# Reading a nanobody interface with a bacterial histidine phosphatase family protein

The target, a bacterial protein of the histidine phosphatase family: MANEEKIITLFLVRHGESIYGEKKLCGWSDVPLSDRGREQTIGLAERLKDINFVKIVTSNMIRTIETAEIINRYHNLEIEVEPGIRELNYGLWEGKSREEIDKEFTDDYRRWKIDNSLAPTGGESALEVYTRSSMAIERIVKNTSGGNILIVAHKCVNRLFICGILGGDLRYYRRVGQDNCALNIIRYYGDSPVIERINDTGVIYG

The starting binder, a 114-residue nanobody (VHH): QVQLVESGGGLVQVGGSLRLSCVVSGSTFSKAVIGWYRQAPGKRREMVADIDSDGIAYYAGSVKGRFTISRDNAKKTSYLQMNNVKPEDTGVYYCRLTLSSYYWGQGTQVTVSS

Structure prediction before any mutation:
Amino acid sequence: MANEEKIITLFLVRHGESIYGEKKLCGWSDVPLSDRGREQTIGLAERLKDINFVKIVTSNMIRTIETAEIINRYHNLEIEVEPGIRELNYGLWEGKSREEIDKEFTDDYRRWKIDNSLAPTGGESALEVYTRSSMAIERIVKNTSGGNILIVAHKCVNRLFICGILGGDLRYYRRVGQDNCALNIIRYYGDSPVIERINDTGVIYG
Amino acid sequence: QVQLVESGGGLVQVGGSLRLSCVVSGSTFSKAVIGWYRQAPGKRREMVADIDSDGIAYYAGSVKGRFTISRDNAKKTSYLQMNNVKPEDTGVYYCRLTLSSYYWGQGTQVTVSS
Repeated sequence: MANEEKIITLFLVRHGESIYGEKKLCGWSDVPLSDRGREQTIGLAERLKDINFVKIVTSNMIRTIETAEIINRYHNLEIEVEPGIRELNYGLWEGKSREEIDKEFTDDYRRWKIDNSLAPTGGESALEVYTRSSMAIERIVKNTSGGNILIVAHKCVNRLFICGILGGDLRYYRRVGQDNCALNIIRYYGDSPVIERINDTGVIYG
Repeated sequence: QVQLVESGGGLVQVGGSLRLSCVVSGSTFSKAVIGWYRQAPGKRREMVADIDSDGIAYYAGSVKGRFTISRDNAKKTSYLQMNNVKPEDTGVYYCRLTLSSYYWGQGTQVTVSS
């Protein structure tokens, strides 16, 4: 039916746990999934196996590609790669823990957390990430005639996108939870998005 | 089978220019993301630049304004133009093709000397 083809459901996913775990920032460092991240993703793939995706898109980071490959075992689609949805470039902070960054880059880190126009040295600001990633996601949605889209992206990207949909004072994007393999569902009725799910890991607590 | 061959590396003086090429075979080049990465001795391989199928380019902060990535879909080739090179640009430069999977080239050495 023609009207059903104009409804787009975006399944926006954060990649599984990387080998940096929750301790170290990945950014543009091309860090692969951990064994636990693969297990998390196998669980997510089972939850998504009966969704009829018309498109699967990832960033160009290995961890999102590997996450999508596991999910795609049930779907047999070509994975499209979109660099515009890669994680925030953390520059000199990459590979460091929050504790190390707060110790080594104290003033920069504290200002960065409250001012989205600031960037880690050699990196990107949250505002820059929002600009490129929202444009990329909006283009993907707009170029799809209907159906379900899987996008596998990153913590900052997903937080900023969701915050933007909410009428977006981006100062608050860190208030959006995004665990590894978090599932977010946004349904588009034409150009009108409705967030139907945020940070669903299939786990009630933990 | 997908193969990526980098060329154009060599010795270049500080402030000079060098152009790297990556020729791809065995793949649908026009739909792929092509990236350039580099690795200095004892360091992790880091992204330098990439360019998507629509020609939109992204750069690491350390090379922004000095390096330019481009692609020629007819020749299945990506170029990395390196201008105003610095000693920290020394390393092995790798081409990466990303489509539904990812592939690496063999690398080409760039050495920046004073």

The site spans helices, strand and loops of the target. It mixes nonpolar residues (Trp28, Ile62, Ile65, Val81, Pro83) with polar and charged ones (Asp30, Asn60, Glu82, Arg86, Arg132). Numbering runs sequentially along each chain rather than following an antibody scheme.

All structures and binding outcomes here are computed estimates, and none has been measured. Each design makes one substitution in the parent sequence, meaning the best design up to that point.

## 1. L99V

Say we engineer L99V into the binder: gain, loss, or no real change in binding?

No real change is predicted, so the parent sequence stays. In CDR3, leucine and valine alike only graze the target's Ile79 and Val81, so shortening the side chain probably gives up little.

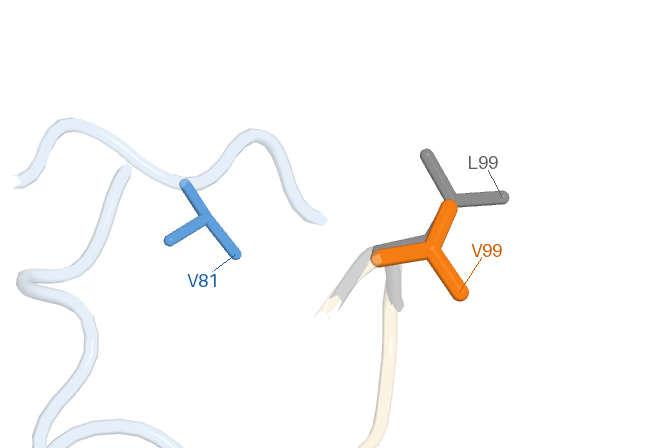
L99V beside target Val81, with the old side chain gray, the new one orange and target residues blue. Dashes in these pictures mark polar contacts in a single prediction; the discussion ignores those that don't recur across predictions.

## 2. T98A

Would ordering T98A give us a better binder?

No, it is predicted to be a worse one. Thr98 in CDR3 rests against the target's Val81, while the alanine variant cannot be placed reliably. Alanine lacks threonine's compact branch, which may be needed to fill this spot.

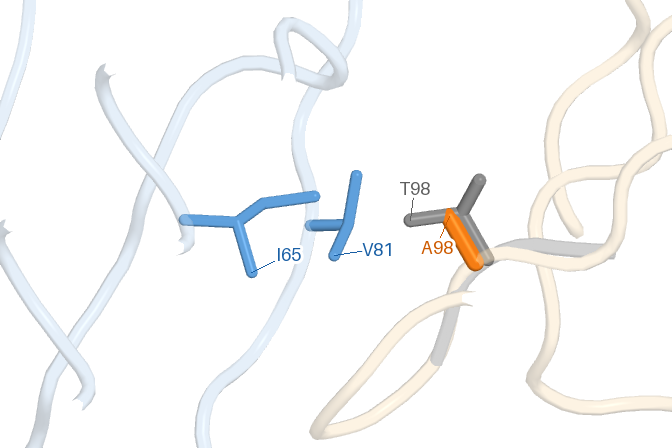
T98A with target Ile65 and Val81.

## 3. D50I

Is D50I a favourable change for binding the target?

No, the prediction is strongly unfavourable. Asp50 in CDR2 hydrogen-bonds to the target's Asn60 and forms a salt bridge with its Arg86. Nonpolar isoleucine can do neither, which likely explains why no dependable binding mode emerges.

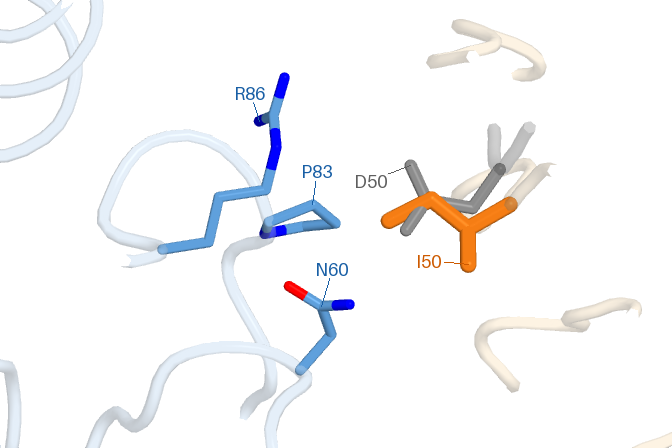
D50I with target Asn60, Pro83 and Arg86.

## 4. D50Y

If the D50Y variant were built, would it beat the parent sequence?

Probably not; it is expected to fall far short, and its position on the target is uncertain. Tyrosine can form hydrogen bonds, but its large, neutral ring seems a poor replacement for a short acid beside the target's Asn60 and Arg86.

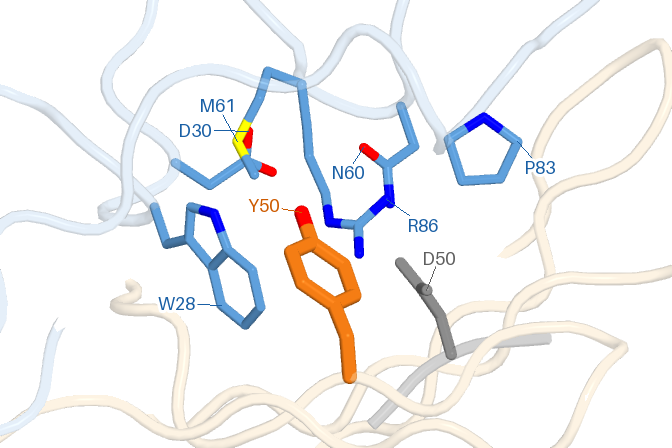
D50Y with target residues including Trp28, Asn60 and Arg86.

## 5. Y102W

Would you keep the Y102W variant or drop it?

Keep it; predicted binding improves, and Trp102 joins the parent sequence. In CDR3, both rings lie against the target's helical Ile62 and Ile65. The partners are unchanged, so the gain may come from the larger indole covering this hydrophobic patch more fully.

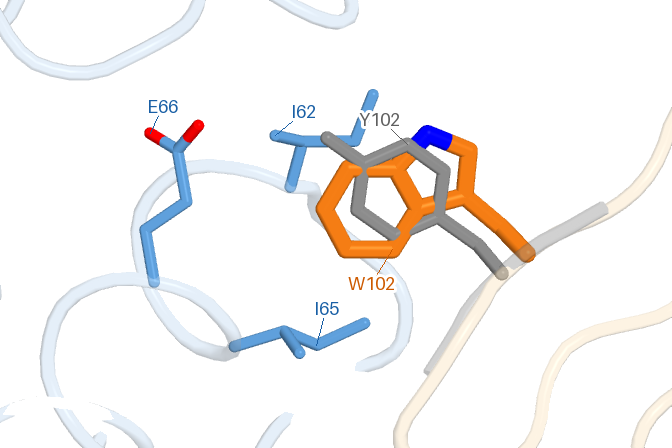
Y102W with target Ile62, Ile65 and Glu66.

## 6. V33F

Suppose we introduce V33F: does binding rise, fall or hold steady?

Predicted binding falls sharply. Val33 in CDR1 nestles against the target's Val81 and Pro83, whereas phenylalanine yields no trustworthy complex. Both are hydrophobic, so the likely problem is a ring too big for the space.

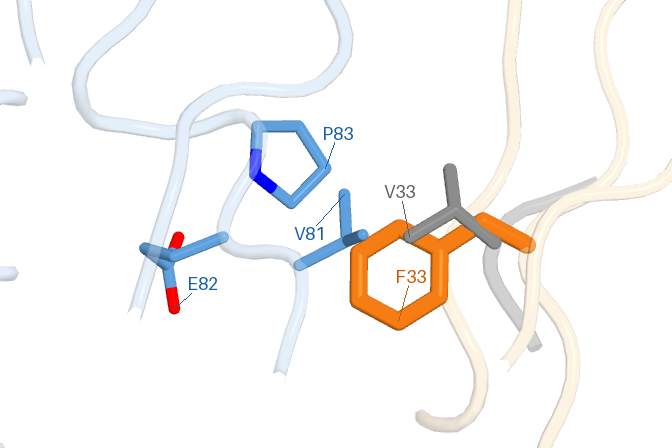
V33F with target Val81, Glu82 and Pro83.

## 7. R96S

Would R96S give us a better binder than we have now?

No, the prediction is a much worse one, with no well-defined placement. Arg96 in CDR3 forms a salt bridge with the target's Asp30 and a hydrogen bond to the backbone of its Asn60. Serine lacks the charge for the first and probably the reach for the second.

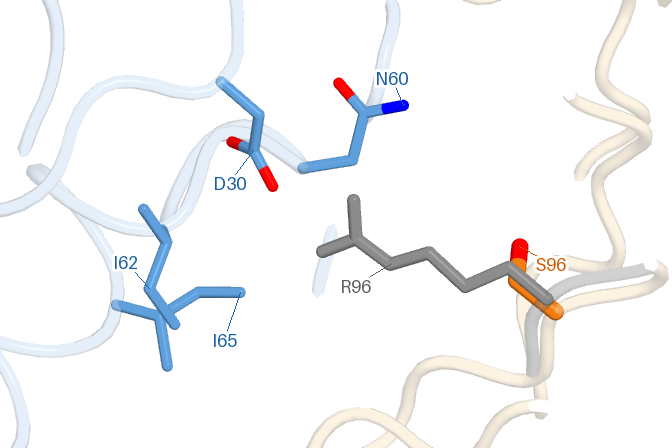
R96S with target Asp30, Asn60, Ile62 and Ile65.

## 8. T98D

Could you say whether T98D favours binding?

It is computed to be unfavourable. Position 98 trades its packing against the target's Val81 for a hydrogen bond to Asn60, and the binder's Arg44 loses a hydrogen bond to target Tyr20. The new bond apparently does not repay putting a charge where threonine meets a nonpolar surface.

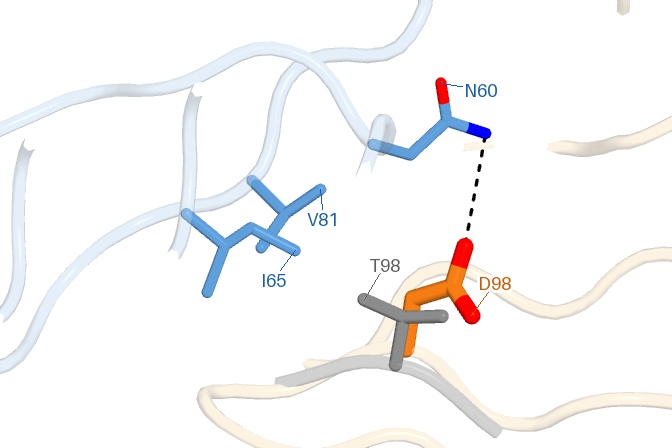
T98D with target Asn60, Ile65 and Val81.

## 9. Y58Q

Assuming we build Y58Q, does it outdo the parent sequence?

Probably not; its predicted binding is far weaker. Tyr58 in CDR2 lies across the target's Pro83, Gly84, Arg86 and Arg132. The glutamine variant finds no convincing fit, suggesting that a slim polar chain cannot replace the broad ring.

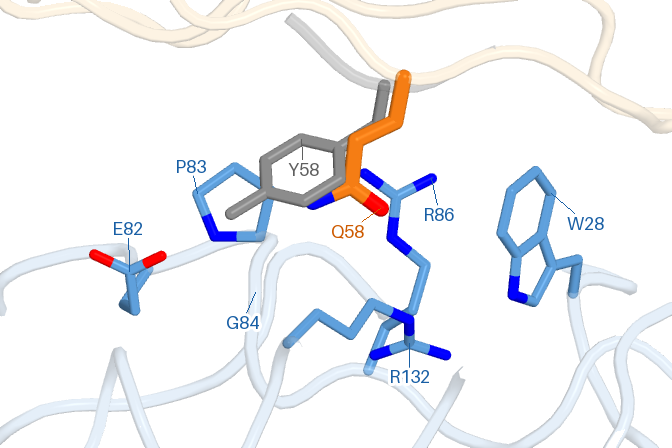
Y58Q with target residues including Pro83, Gly84, Arg86 and Arg132.

## 10. D50M

Is D50M one to keep or to drop?

Drop it; modelled binding suffers badly, and the complex is poorly defined. Methionine is flexible, but cannot reproduce aspartate's bonds to the target's Asn60 and Arg86. Together with isoleucine and tyrosine, it points to a need for the short, charged side chain.

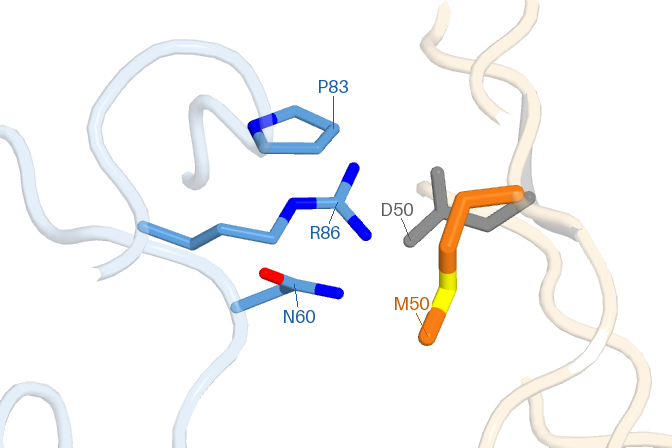
D50M laid onto the parent sequence's pose, with target Asn60, Pro83 and Arg86.

## 11. D52W

Say we put D52W into the binder: gain, loss or little difference?

A large loss is predicted. Asp52 in CDR2 touches the target's Pro83 and sits near its similarly charged Glu82. Tryptophan removes that pairing of charges yet leaves the binder without a reliable placement, perhaps because the indole is too bulky here.

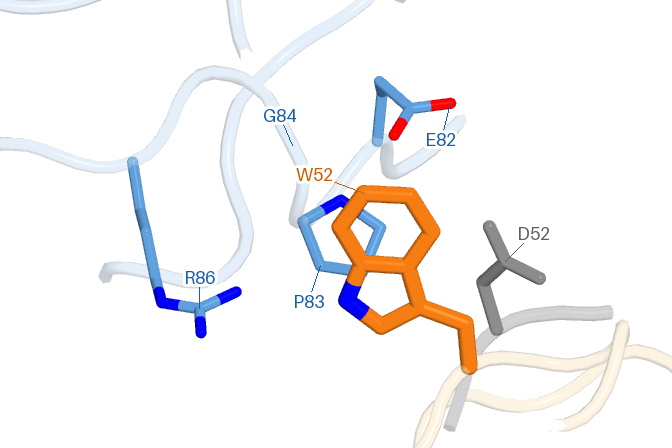
D52W with target Glu82, Pro83, Gly84 and Arg86.

## 12. T98M

Would ordering T98M get us an improved binder?

No, a far worse one is expected. Threonine sits against the target's Val81, but methionine gives no credible bound arrangement. With smaller, charged and longer replacements all losing ground, position 98 seems to suit a compact, neutral, branched residue.

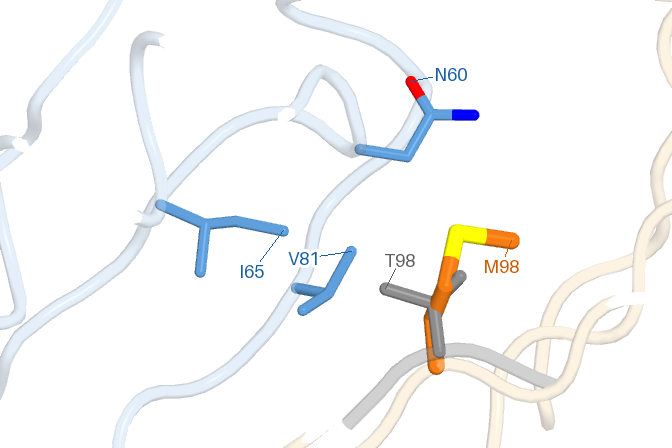
T98M with target Asn60, Ile65 and Val81.

## 13. Y59I

Does Y59I count as a favourable substitution?

No, it is predicted to be unfavourable. Either residue at this CDR2 position only brushes the target's Trp28. The binder's Arg44 and Ala60 even gain contacts, with target Tyr20 and Trp28 respectively, so the contacts do not explain the loss.

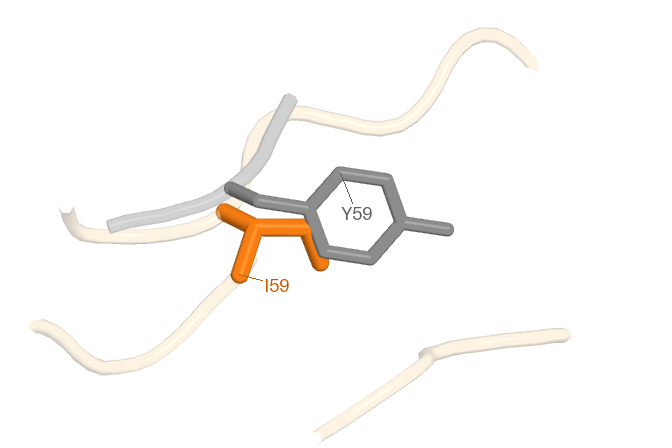
Y59I, with no target residue near enough to be drawn.

## 14. Y58R

Were Y58R built, would it bind better than the parent sequence?

Probably not; it is computed to trail far behind, with no clear binding mode. Arginine removes the ring that covers the target's Pro83 and Gly84, as glutamine does. Its positive charge may also be repelled by the target's Arg86 and Arg132.

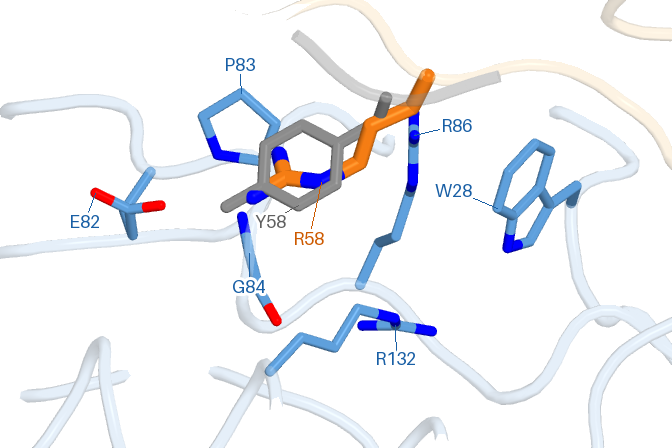
Y58R with target residues including Glu82, Pro83, Arg86 and Arg132.

## 15. R96H

Should we keep R96H or drop it?

Drop it; predicted binding suffers. Histidine loses arginine's links to the target's Asp30 and Asn60 and makes no lasting contact of its own. The binder's Thr98 now touches Asn60, while its Trp102 leaves target Ile65, meets Asp30 and hydrogen-bonds to the Asn60 backbone. These shifts seem not to make up for the long, positive side chain.

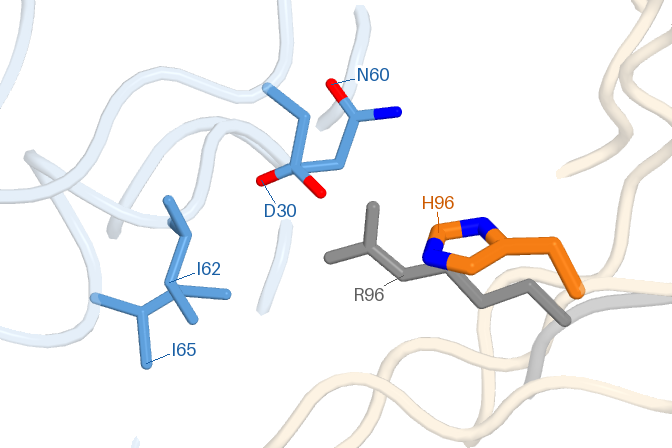
R96H with target Asp30, Asn60, Ile62 and Ile65.

## 16. D52S

Suppose we engineer in D52S: gain, loss or no real change?

A large gain is predicted, and Ser52 is carried forward. Serine keeps the contact with the target's Pro83 and likely relieves repulsion from its Glu82, without tryptophan's bulk. The binder's Ile56 also gains contact with target Arg139. Binder Arg44 loses its hydrogen bond to target Tyr20, which suggests that bond is dispensable.

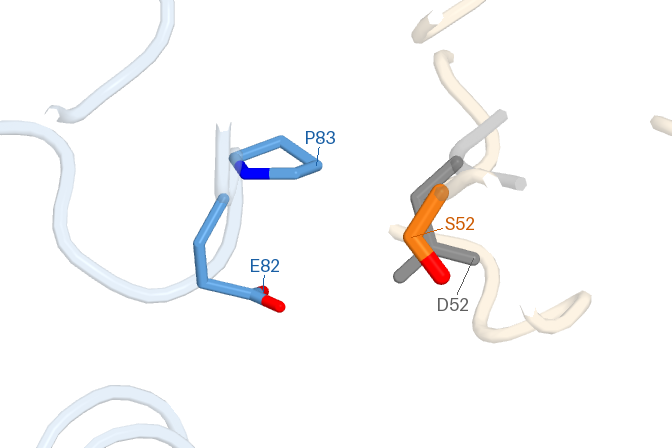
D52S with target Glu82 and Pro83.

## What this target wants

The best design carries Y102W and D52S, and is predicted to bind far better than the start, with a confidently modelled interface.

Its sequence: QVQLVESGGGLVQVGGSLRLSCVVSGSTFSKAVIGWYRQAPGKRREMVADISSDGIAYYAGSVKGRFTISRDNAKKTSYLQMNNVKPEDTGVYYCRLTLSSWYWGQGTQVTVSS

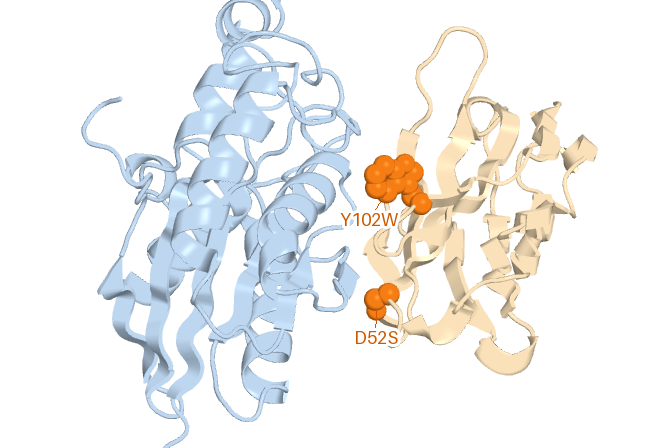
The final complex, with the target pale blue, the binder pale orange and the Y102W and D52S side chains as orange spheres.

The predictions favour two charged anchors on the binder: acidic Asp50 facing the target's Arg86, and long, basic Arg96 facing its Asp30. Both also hydrogen-bond to target Asn60. Further salt bridges, from binder Lys31 to target Glu78 and binder Lys64 to target Glu128, appear in the final model but are untested.

Aromatic rings are favoured at two binder positions: Tyr58 over the target's Pro83, Gly84 and Arg132, with a hydrogen bond to Glu82, and Trp102 on the target's Ile62 and Ile65. Other binder residues facing the target's Val81 to Pro83 stretch fare best when small and neutral, as Val33, Ser52 and Thr98 are.

The predictions argue against replacing either anchor, removing the ring at binder position 58, adding bulk at 33, 52 or 98, or placing a negative charge at 52 or 98.